# Shaping an antibody against anaphase-promoting complex subunit 5

A proline near the start of a helix marks this site on anaphase-promoting complex subunit 5 from Rhodosorus marinus. Both chains of the starting antibody Fv rest against its ring. Nothing here is measured: every structure and every outcome is a prediction.

Target sequence: MLAKIHLFLGQQHEALLKIRQITPFALNALPCRYRGEHHLTHAMCMAESDGHAYEEIVAELDRARTSFEKASYLTGYLETEILAAKTADRFSKQKERDQAAREARSISKRIGAAARKLPMVELGRLLSLAAMN

Starting antibody: VH: QVQLVESGGGVVQPGRSLRLSCAASGFTFSDYNMHWVRQTTGKGLEWVAIIIADGNKTYYADSVKGRLTISRDNSKNTLYLQMNSLRVEDTALYYCARLYNPFQLSPSDRPIWGQGTMVTVSS VL: DIQMTQSPSTLSASVGDRVTITCRASQSVDDYLAWYQQKPGKAPNLLIYKASYLQSGVPSRFSGSGSGTEFTLTISSLQPDDFATYYCQQMDQLITFGQGTRVEIK

Predicted complex (target, then binder):
């Protein structure tokens, strides 16, 4: 959670410090929502760093997805699919991008009013990617 | 240029105490969790302890709980291991280490090991 | 603590052989497992992290696989430089190393 707050405040270095300090056994003691936020933030940091394969980033996104699903935290699930689409786009994985964009739209419809809390730029970009198919 | 240098090893009798130090250089010490790992001659590696980067949390292997204490001084870039009530089975080469963390994000987060300092506990 | 058991304890092989080392956990460690190589008189070097990802600078003949309780390190074509002891290390429940596998070149 602290790392995600640092990313939203544009403090990428502080976000990396927090991720670096977390151990799996400390993470395993947290509720599923917070484990999901950790994996999502870790995937964000990897996507912005050099030296990570697409498959490594996707593995962390899958963990975030699973954790948010167990927590019934649809907002986190939606954020995860938006990042999956962005990541797939950056690695020229067109099929995977389109699939993630479709899933994000489906989740957004299920959330209703809660989806309006997403940054409009990110939702608009995701819808634009889906429209290109 | 990234370096960990252990010191404070020696020969001691059972039941005595010893304090190991590890001087870190070439990286921002306060950003990283740090570990002690020991290795017996001709035997495998055994993890001893971890201290979190800010020093607020510590974890220990069951074999050393209550006898060994990890600490750090971030202003001096130094890691410590206070070893009390030493036993013959504590005889080992003690490494200071920055170990693998599955949430590593870049090559600069790679594991770093010192050369080790020898602790011999014998009558 | 989680027990990590490696097999075999010692392995003799010729240059060019395919070498397989296994590591078994007493309970699931997910994919939070690393493989290290240690040569005599040297500190361990990381080869594989998160069960299957090759650390930067490690030759591509090394690979890792597995999840949960069973993990494998493979050297596809053994080279003279690969004589060493290999350790697995889990980080899911504190930290535990396997007892090591010594690879000897015939």
């Amino acid at each position: 959670m602290l790392a995600k707050i640092h990313l939203f405040l544009g403090q990428q270095h502080e976000a990396l410090l927090k991720i670096r300090q977390i151990t799996p056994f400390a993470l395993n003691a947290l509720p599923c929502r917070y484990r999901g936020e950790h994996h999502l933030t870790h995937a964000m940091c990897m996507a912005e760093s050099d030296g990570h394969a697409y498959e490594e980033i996707v593995a962390e996104l899958d963990r975030a997805r699973t954790s948010f699903e167990k927590a019934s935290y649809l907002t986190g699930y939606l954020e995860t699919e938006i990042l999956a689409a962005k990541t797939a786009d950056r690695f020229s994985k067109q099929k995977e991008r389109d699939q993630a964009a479709r899933e994000a739209r489906s989740i957004s419809k299920r959330i209703g009013a809660a989806a309006r809390k997403l940054p409009m730029v990110e939702l608009g970009r995701l819808l634009s990617l889906a429209a290109m198919n | 240029q990234v370096q960990l240098v252990e010191s404070g090893g020696g020969v001691v009798q059972p039941g005595r105490s010893l304090r190991l130090s590890c001087a870190a250089s070439g990286f921002t010490f306060s950003d990283y969790n740090m570990h002690w790992v020991r290795q017996t001659t001709g035997k495998g590696l055994e993890w001893v302890a971890i201290i979190i980067a800010d020093g607020n949390k510590t974890y220990y292997a069951d074999s050393v709980k209550g006898r060994l204490t990890i600490s750090r001084d971030n202003s001096k870039n130094t890691l410590y291991l206070q070893m009390n009530s030493l036993r013959v089975e504590d005889t080992a080469l003690y490494y200071c280490a920055r170990l693998y963390n599955p949430f590593q994000l870049s090559p600069s987060d790679r594991p770093i090991w010192g050369q080790g300092t020898m602790v011999t506990v014998s009558s | 603590d989680i027990q990590m058991t490696q097999s075999p304890s010692t392995l003799s092989a010729s240059v060019g052989d395919r070498v397989t080392i296994t590591c078994r956990a007493s309970q699931s460690v997910d994919d939070y497992l690393a493989w290290y190589q240690q040569k005599p008189g040297k500190a361990p070097n990381l080869l594989i992290y998160k069960a299957s990802y090759l650390q930067s600078g490690v030759p591509s003949r090394f690979s890792g696989s597995g999840s949960g309780t069973e993990f494998t390190l493979t050297i596809s074509s053994l080279q003279p430089d690969d004589f060493a002891t290999y350790y697995c290390q889990q980080m899911d429940q504190l930290i535990t190393f396997g007892q090591g596998t010594r690879v000897e070149i015939k």

Numbering runs sequentially along each chain. Antibody residues are labelled heavy or light, and all others belong to the target.

## Round 1: heavy D31M and heavy I52Y

For heavy D31M with heavy I52Y, the predicted call is better binding than the starting design. In CDR-H1, heavy Asp31 touches only target Leu17, whereas the longer, nonpolar methionine lies across His13, Leu16, Leu17 and Arg20. In CDR-H2, heavy Ile52 grazes Gln21, while tyrosine covers Gln21 through Thr23 and hydrogen bonds to Thr23. Nearby, heavy Asp54 gains hydrogen bonds to Gln21. Neither substitution can take the credit alone, and together they form the running best.

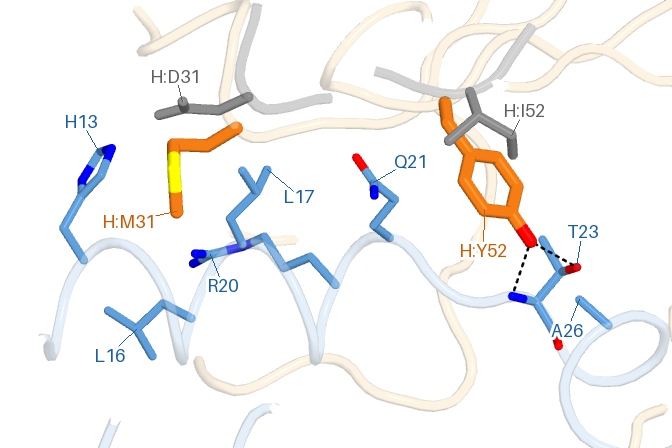
Heavy D31M and I52Y, with old side chains gray, new ones orange, and target residues including Leu17, Gln21 and Thr23 blue. Throughout, dashed lines are the polar contacts of just the one model drawn; the text counts only contacts that most of the models share.

## Round 2: heavy L105I

With heavy L105I introduced, predicted affinity rises. Either side chain at this CDR-H3 position sits against target Leu16, Ile19 and Cys45, but with isoleucine the backbone hydrogen bonds to Ser49 as well as His52. Branching closer to the backbone may settle the loop more snugly on this nonpolar patch. The substitution is kept.

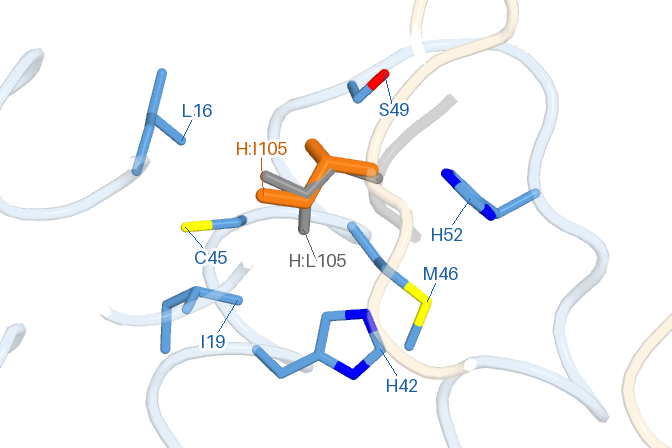
Heavy L105I beside target Leu16, Ile19, Cys45, Ser49 and His52.

## Round 3: light Q93H

When light Q93H enters the running best, modelled binding is essentially unchanged. Glutamine and histidine both merely brush target Phe25 from CDR-L3, so there is probably little to gain or lose. Glutamine stays.

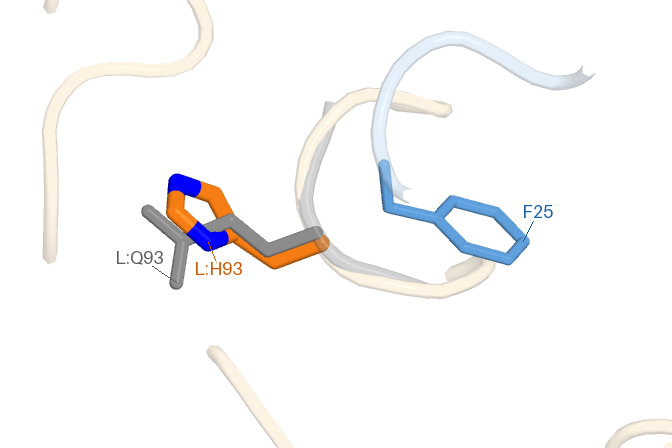
Light Q93H beside target Phe25.

## Round 4: heavy Y52E and light D92Q

The computed binding outlook for heavy Y52E with light D92Q is likely neutral. Heavy Glu52 still touches target Gln21 but gives up Ile22 and the hydrogen bonds to Thr23. Light position 92 remains at the fringe of Pro24, Phe25 and Asn28. The tyrosine's contacts may be worth less than they appear, though the two substitutions could offset each other. Neither is kept.

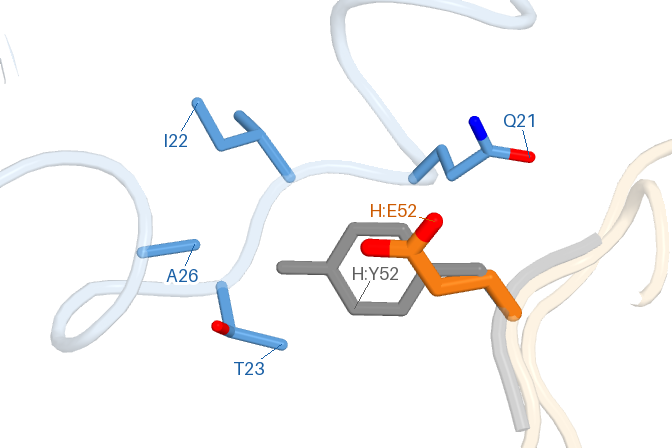
Heavy Y52E beside target Gln21, Ile22 and Thr23.

## Round 5: light Y53F and light M91A

What light Y53F and light M91A are predicted to do is strengthen binding. Lacking the hydroxyl, light Phe53 in CDR-L2 lies against target Glu55 as well as Glu56. In CDR-L3, light Ala91 surrenders methionine's contact with Thr23 and scarcely reaches Pro24.

Meanwhile, light Tyr32 meets Arg63, and light Asp92 makes a backbone-to-backbone hydrogen bond with Phe25. Removing bulk may let the light chain seat better, although the individual effects cannot be separated. Both substitutions carry forward.

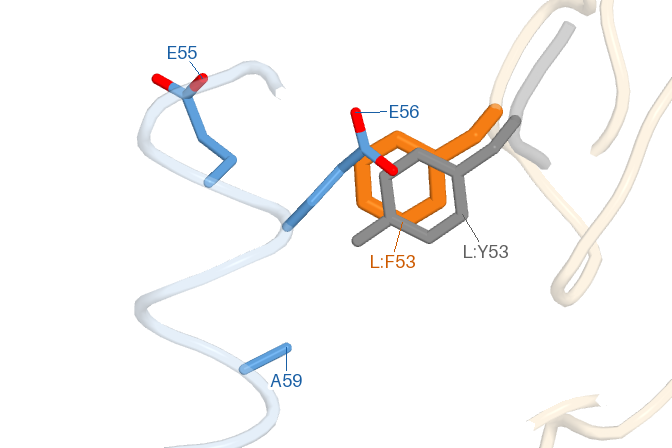
Light Y53F beside target Glu55, Glu56 and Ala59.

## Round 6: heavy I105P

Per the model, heavy I105P moves binding downward from the running best. Proline keeps contact with target Leu16 and Arg20 but loses Ile19 and Cys45. Its backbone hydrogen bonds to Ser49 and His52 apparently cannot make up for the uncovered nonpolar surface. Isoleucine stays.

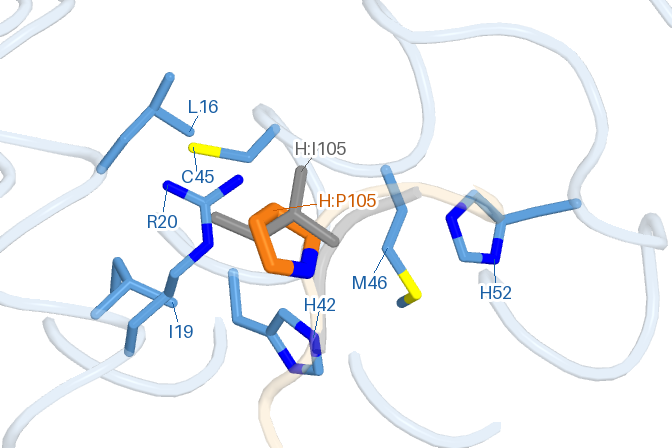
Heavy I105P beside target Leu16, Ile19, Arg20 and Cys45.

## Round 7: heavy F103Q and light D30Q

For heavy F103Q with light D30Q, the predicted call is no real difference. Heavy Phe103 in CDR-H3 nestles among target Ile19, Ile22, Pro24, Leu27, His38, His39 and His42. Glutamine loses much of that packing but hydrogen bonds to His38 and the Ile22 backbone, which may compensate. In CDR-L1, light Gln30 replaces a salt bridge to Arg63 with a hydrogen bond. Neither substitution is adopted.

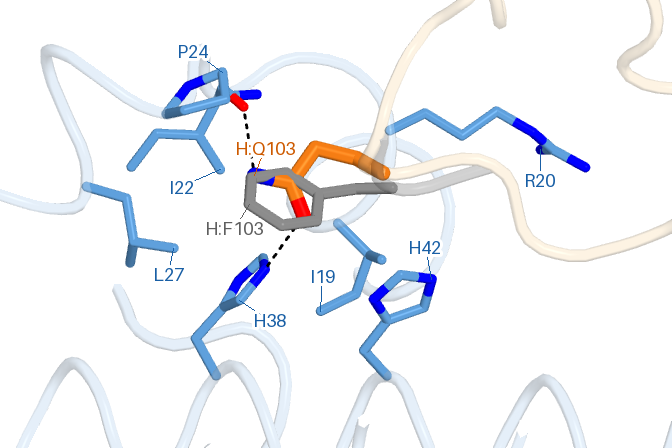
Heavy F103Q among target Ile22, Pro24, His38 and His42.

## Round 8: heavy P102I

With heavy P102I introduced, computed affinity falls. Both residues rest on target Pro24, so the contacts do not explain the loss. Proline restricts its own backbone and may hold CDR-H3 in a shape suited to the site. It stays in the running best.

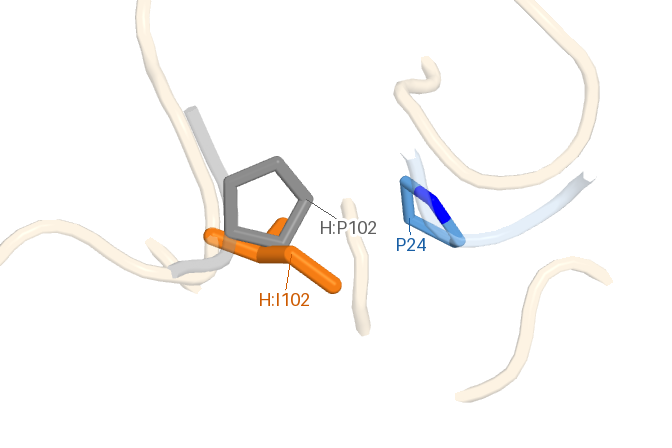
Heavy P102I beside target Pro24.

## Round 9: heavy P102M and light Y49L

When heavy P102M and light Y49L enter the running best, predicted binding is greatly weakened. Beforehand, heavy Pro102 touches target Pro24, and the framework residue light Tyr49 hydrogen bonds to Glu56. The variant cannot be placed reliably on the target, so its contacts are unknown. Methionine lacks proline's rigidity and leucine lacks tyrosine's hydroxyl, and either loss could matter. Both substitutions are dropped.

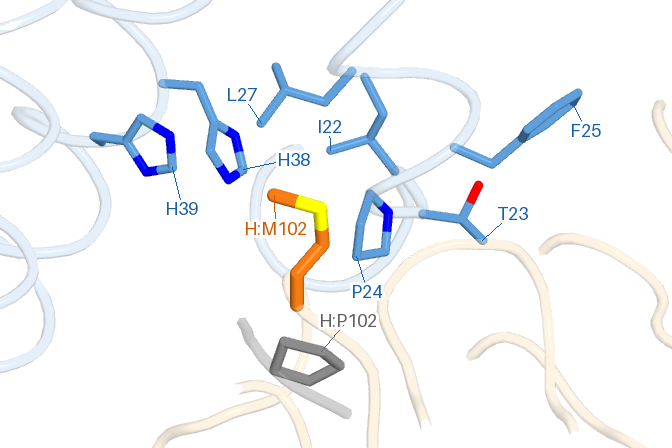
Heavy P102M, with the variant laid onto the earlier design's pose, near target Thr23, Pro24 and Phe25.

## Round 10: light D92E

The modelled outlook for light D92E is likely neutral. The backbone hydrogen bond with target Phe25 persists, and the longer side chain adds a bond to Asn28. Such a bond may gain little if it simply replaces one with water. Aspartate stays.

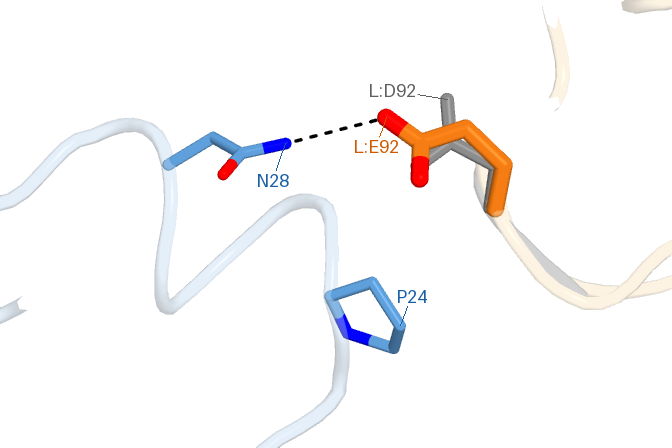
Light D92E beside target Pro24 and Asn28.

## Round 11: light D30E

What light D30E is expected to do is leave binding about as it is. Either acid forms a salt bridge with target Arg63, whose flexible side chain can presumably accommodate the extra length. The running best is unchanged.

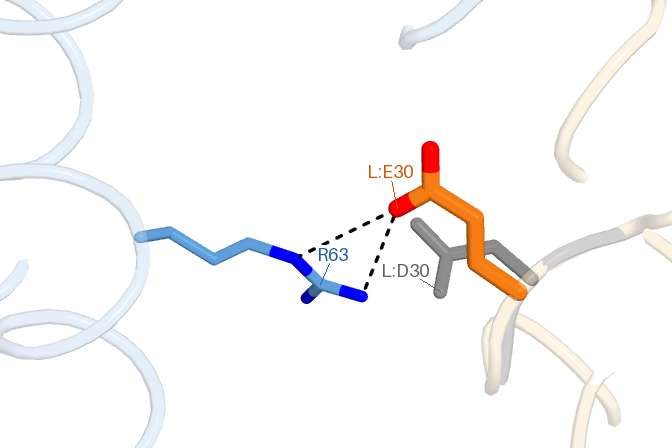
Light D30E beside target Arg63.

## Round 12: heavy Y52N

Per the model, heavy Y52N moves binding neither up nor down. Asparagine trades the ring's packing and its bonds to target Thr23 for a hydrogen bond to Gln21. Heavy Asn33 also gains a bond to the Arg20 backbone, and heavy Ala53 settles against Gln21. A small polar residue thus seems to serve as well as the aromatic one, but with no gain, tyrosine stays.

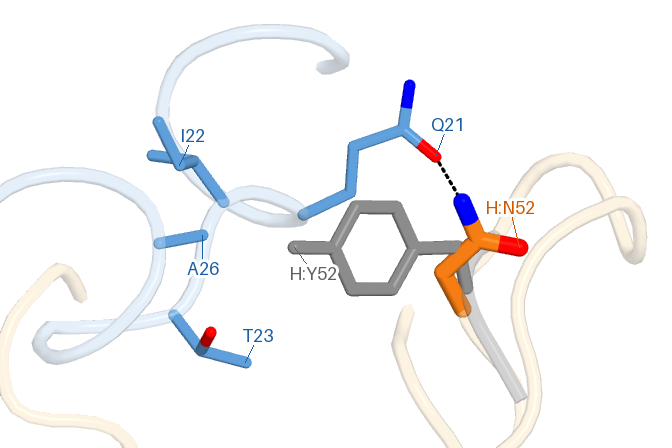
Heavy Y52N beside target Gln21, Ile22 and Thr23.

## Round 13: heavy N33A and heavy F103Y

For heavy N33A with heavy F103Y, the predicted call is far worse. Heavy Asn33 in CDR-H1 hydrogen bonds to the backbone of target Gln21, whereas alanine makes no lasting contact. Heavy Tyr103 keeps most of phenylalanine's neighbours but loses Leu27 and His39, and heavy Tyr52 loses its bonds to Thr23. The missing amide, a poorly accommodated hydroxyl, or both could be responsible. Neither substitution is kept.

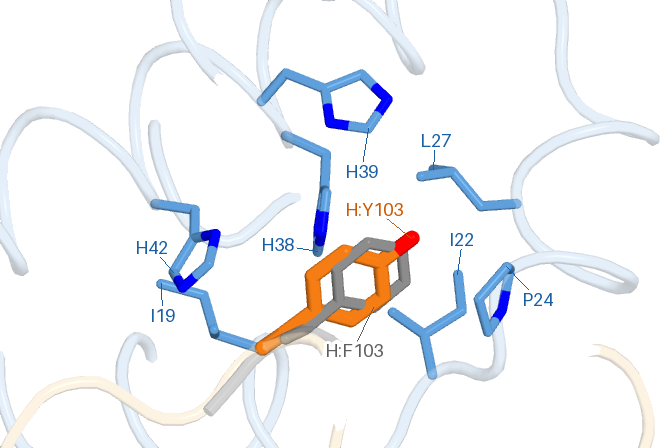
Heavy F103Y among target Ile22, Leu27, His38, His39 and His42.

## Round 14: heavy Y32Q

With heavy Y32Q introduced, predicted affinity holds steady. The CDR-H1 tyrosine leans on target Arg20, which glutamine hardly reaches. Heavy Asp109 gains packing against that arginine, perhaps making up the difference. Tyrosine is retained.

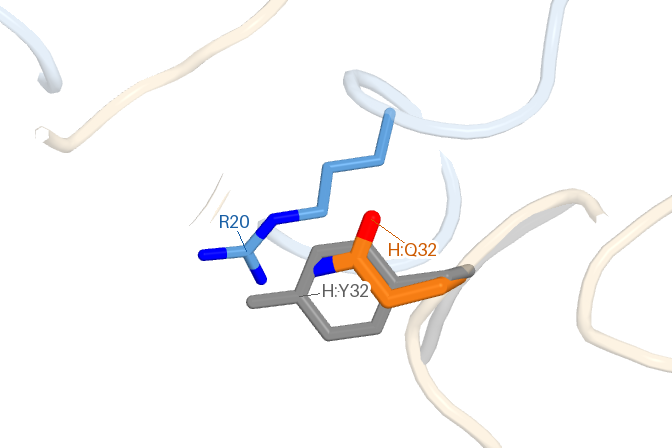
Heavy Y32Q beside target Arg20.

## Round 15: heavy D54Y

When heavy D54Y enters the running best, computed binding weakens sharply. Heavy Asp54 in CDR-H2 holds target Gln21 through both backbone and side-chain hydrogen bonds. Tyrosine makes neither and only skims Leu2, Lys18 and Gln21, while heavy Met31 loses His13 and Leu16. The bulky ring probably disrupts a close polar fit, and the substitution is dropped.

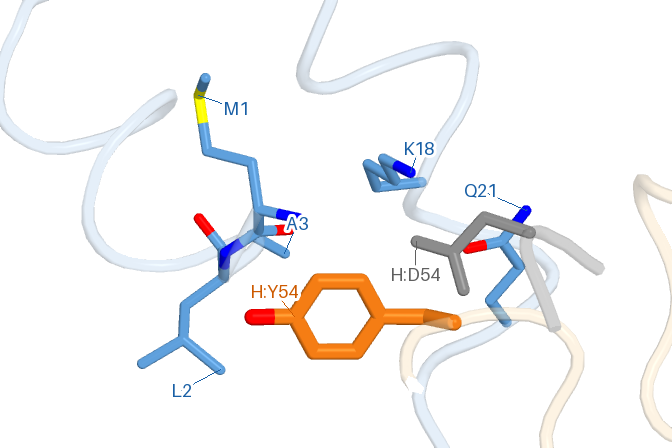
Heavy D54Y beside target Leu2, Lys18 and Gln21.

## Round 16: heavy D54I

The predicted outlook for heavy D54I is strongly negative. Isoleucine still touches target Gln21, but aspartate's hydrogen bonds are gone, and heavy Tyr52 loses its hold on Ile22 and the Thr23 backbone. Since two differently shaped replacements both lose the bonds to Gln21, that polar pairing is probably what matters. Aspartate stays.

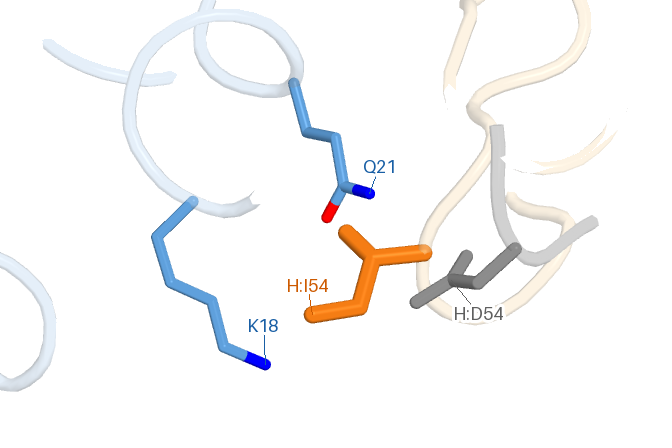
Heavy D54I, with the old binder laid onto the new pose, beside target Lys18 and Gln21.

## Round 17: heavy P102L

What heavy P102L does to modelled binding is weaken it greatly. Leucine still meets target Pro24, but heavy Phe103 loses His39, heavy Ile105 loses Arg20, and heavy Ala53 loses its backbone bond to Gln21. These scattered losses fit the idea that proline organizes the loop in a way other nonpolar residues cannot. Proline stays.

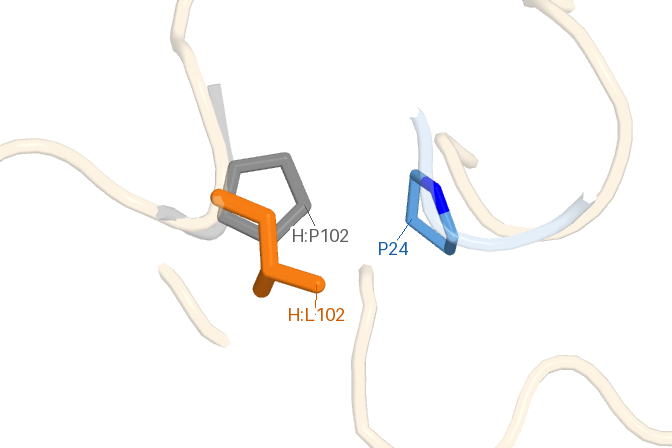
Heavy P102L beside target Pro24.

## The resulting design

The overall best emerges from round 5 and carries heavy D31M, I52Y and L105I with light Y53F and M91A. It is predicted to bind far better than the starting antibody, and its interface is modelled with confidence.

Final antibody: VH: QVQLVESGGGVVQPGRSLRLSCAASGFTFSMYNMHWVRQTTGKGLEWVAIIYADGNKTYYADSVKGRLTISRDNSKNTLYLQMNSLRVEDTALYYCARLYNPFQISPSDRPIWGQGTMVTVSS VL: DIQMTQSPSTLSASVGDRVTITCRASQSVDDYLAWYQQKPGKAPNLLIYKASFLQSGVPSRFSGSGSGTEFTLTISSLQPDDFATYYCQQADQLITFGQGTRVEIK

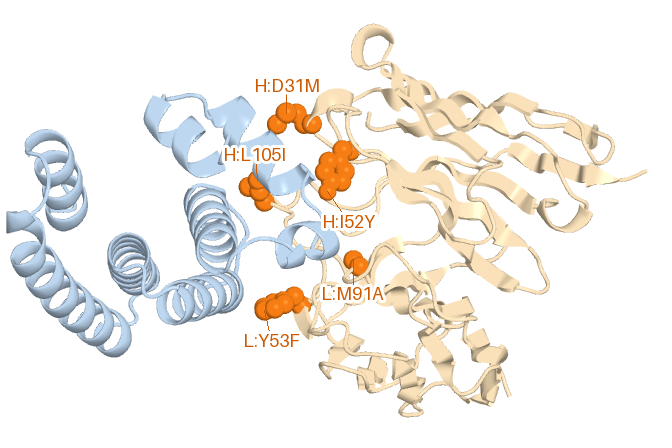
The whole final complex, with the target pale blue, the binder pale orange, and side chains that differ from the start as orange spheres.

## What this target wants

The predictions favor compact polar partners for target Gln21. The clearest is heavy Asp54, and heavy Asn33 is probably another, though it is replaced only as part of a pair. In CDR-H3, they favor proline at heavy 102 against target Pro24, and isoleucine at heavy 105 over Leu16, Ile19 and Cys45.

Methionine at heavy 31, phenylalanine at light 53 and alanine at light 91 each belong to a favorable pair. Heavy 52 accepts tyrosine or asparagine, and heavy 103 takes phenylalanine or, in one paired round, glutamine. The light chain meets the target's charged helix with light Asp30 and Asp31 at Arg63, light Lys50 at Glu60, and light Tyr49 at Glu56. The substitutions tried at light 30, 92 and 93 and heavy 32 make little predicted difference.

The predictions argue against bulky or nonpolar residues at heavy 54, replacing heavy Pro102, placing proline at heavy 105, and combining heavy N33A with F103Y. They favor preserving the hydrogen bonds to target Gln21 and the shape of CDR-H3 while refining the packing around them.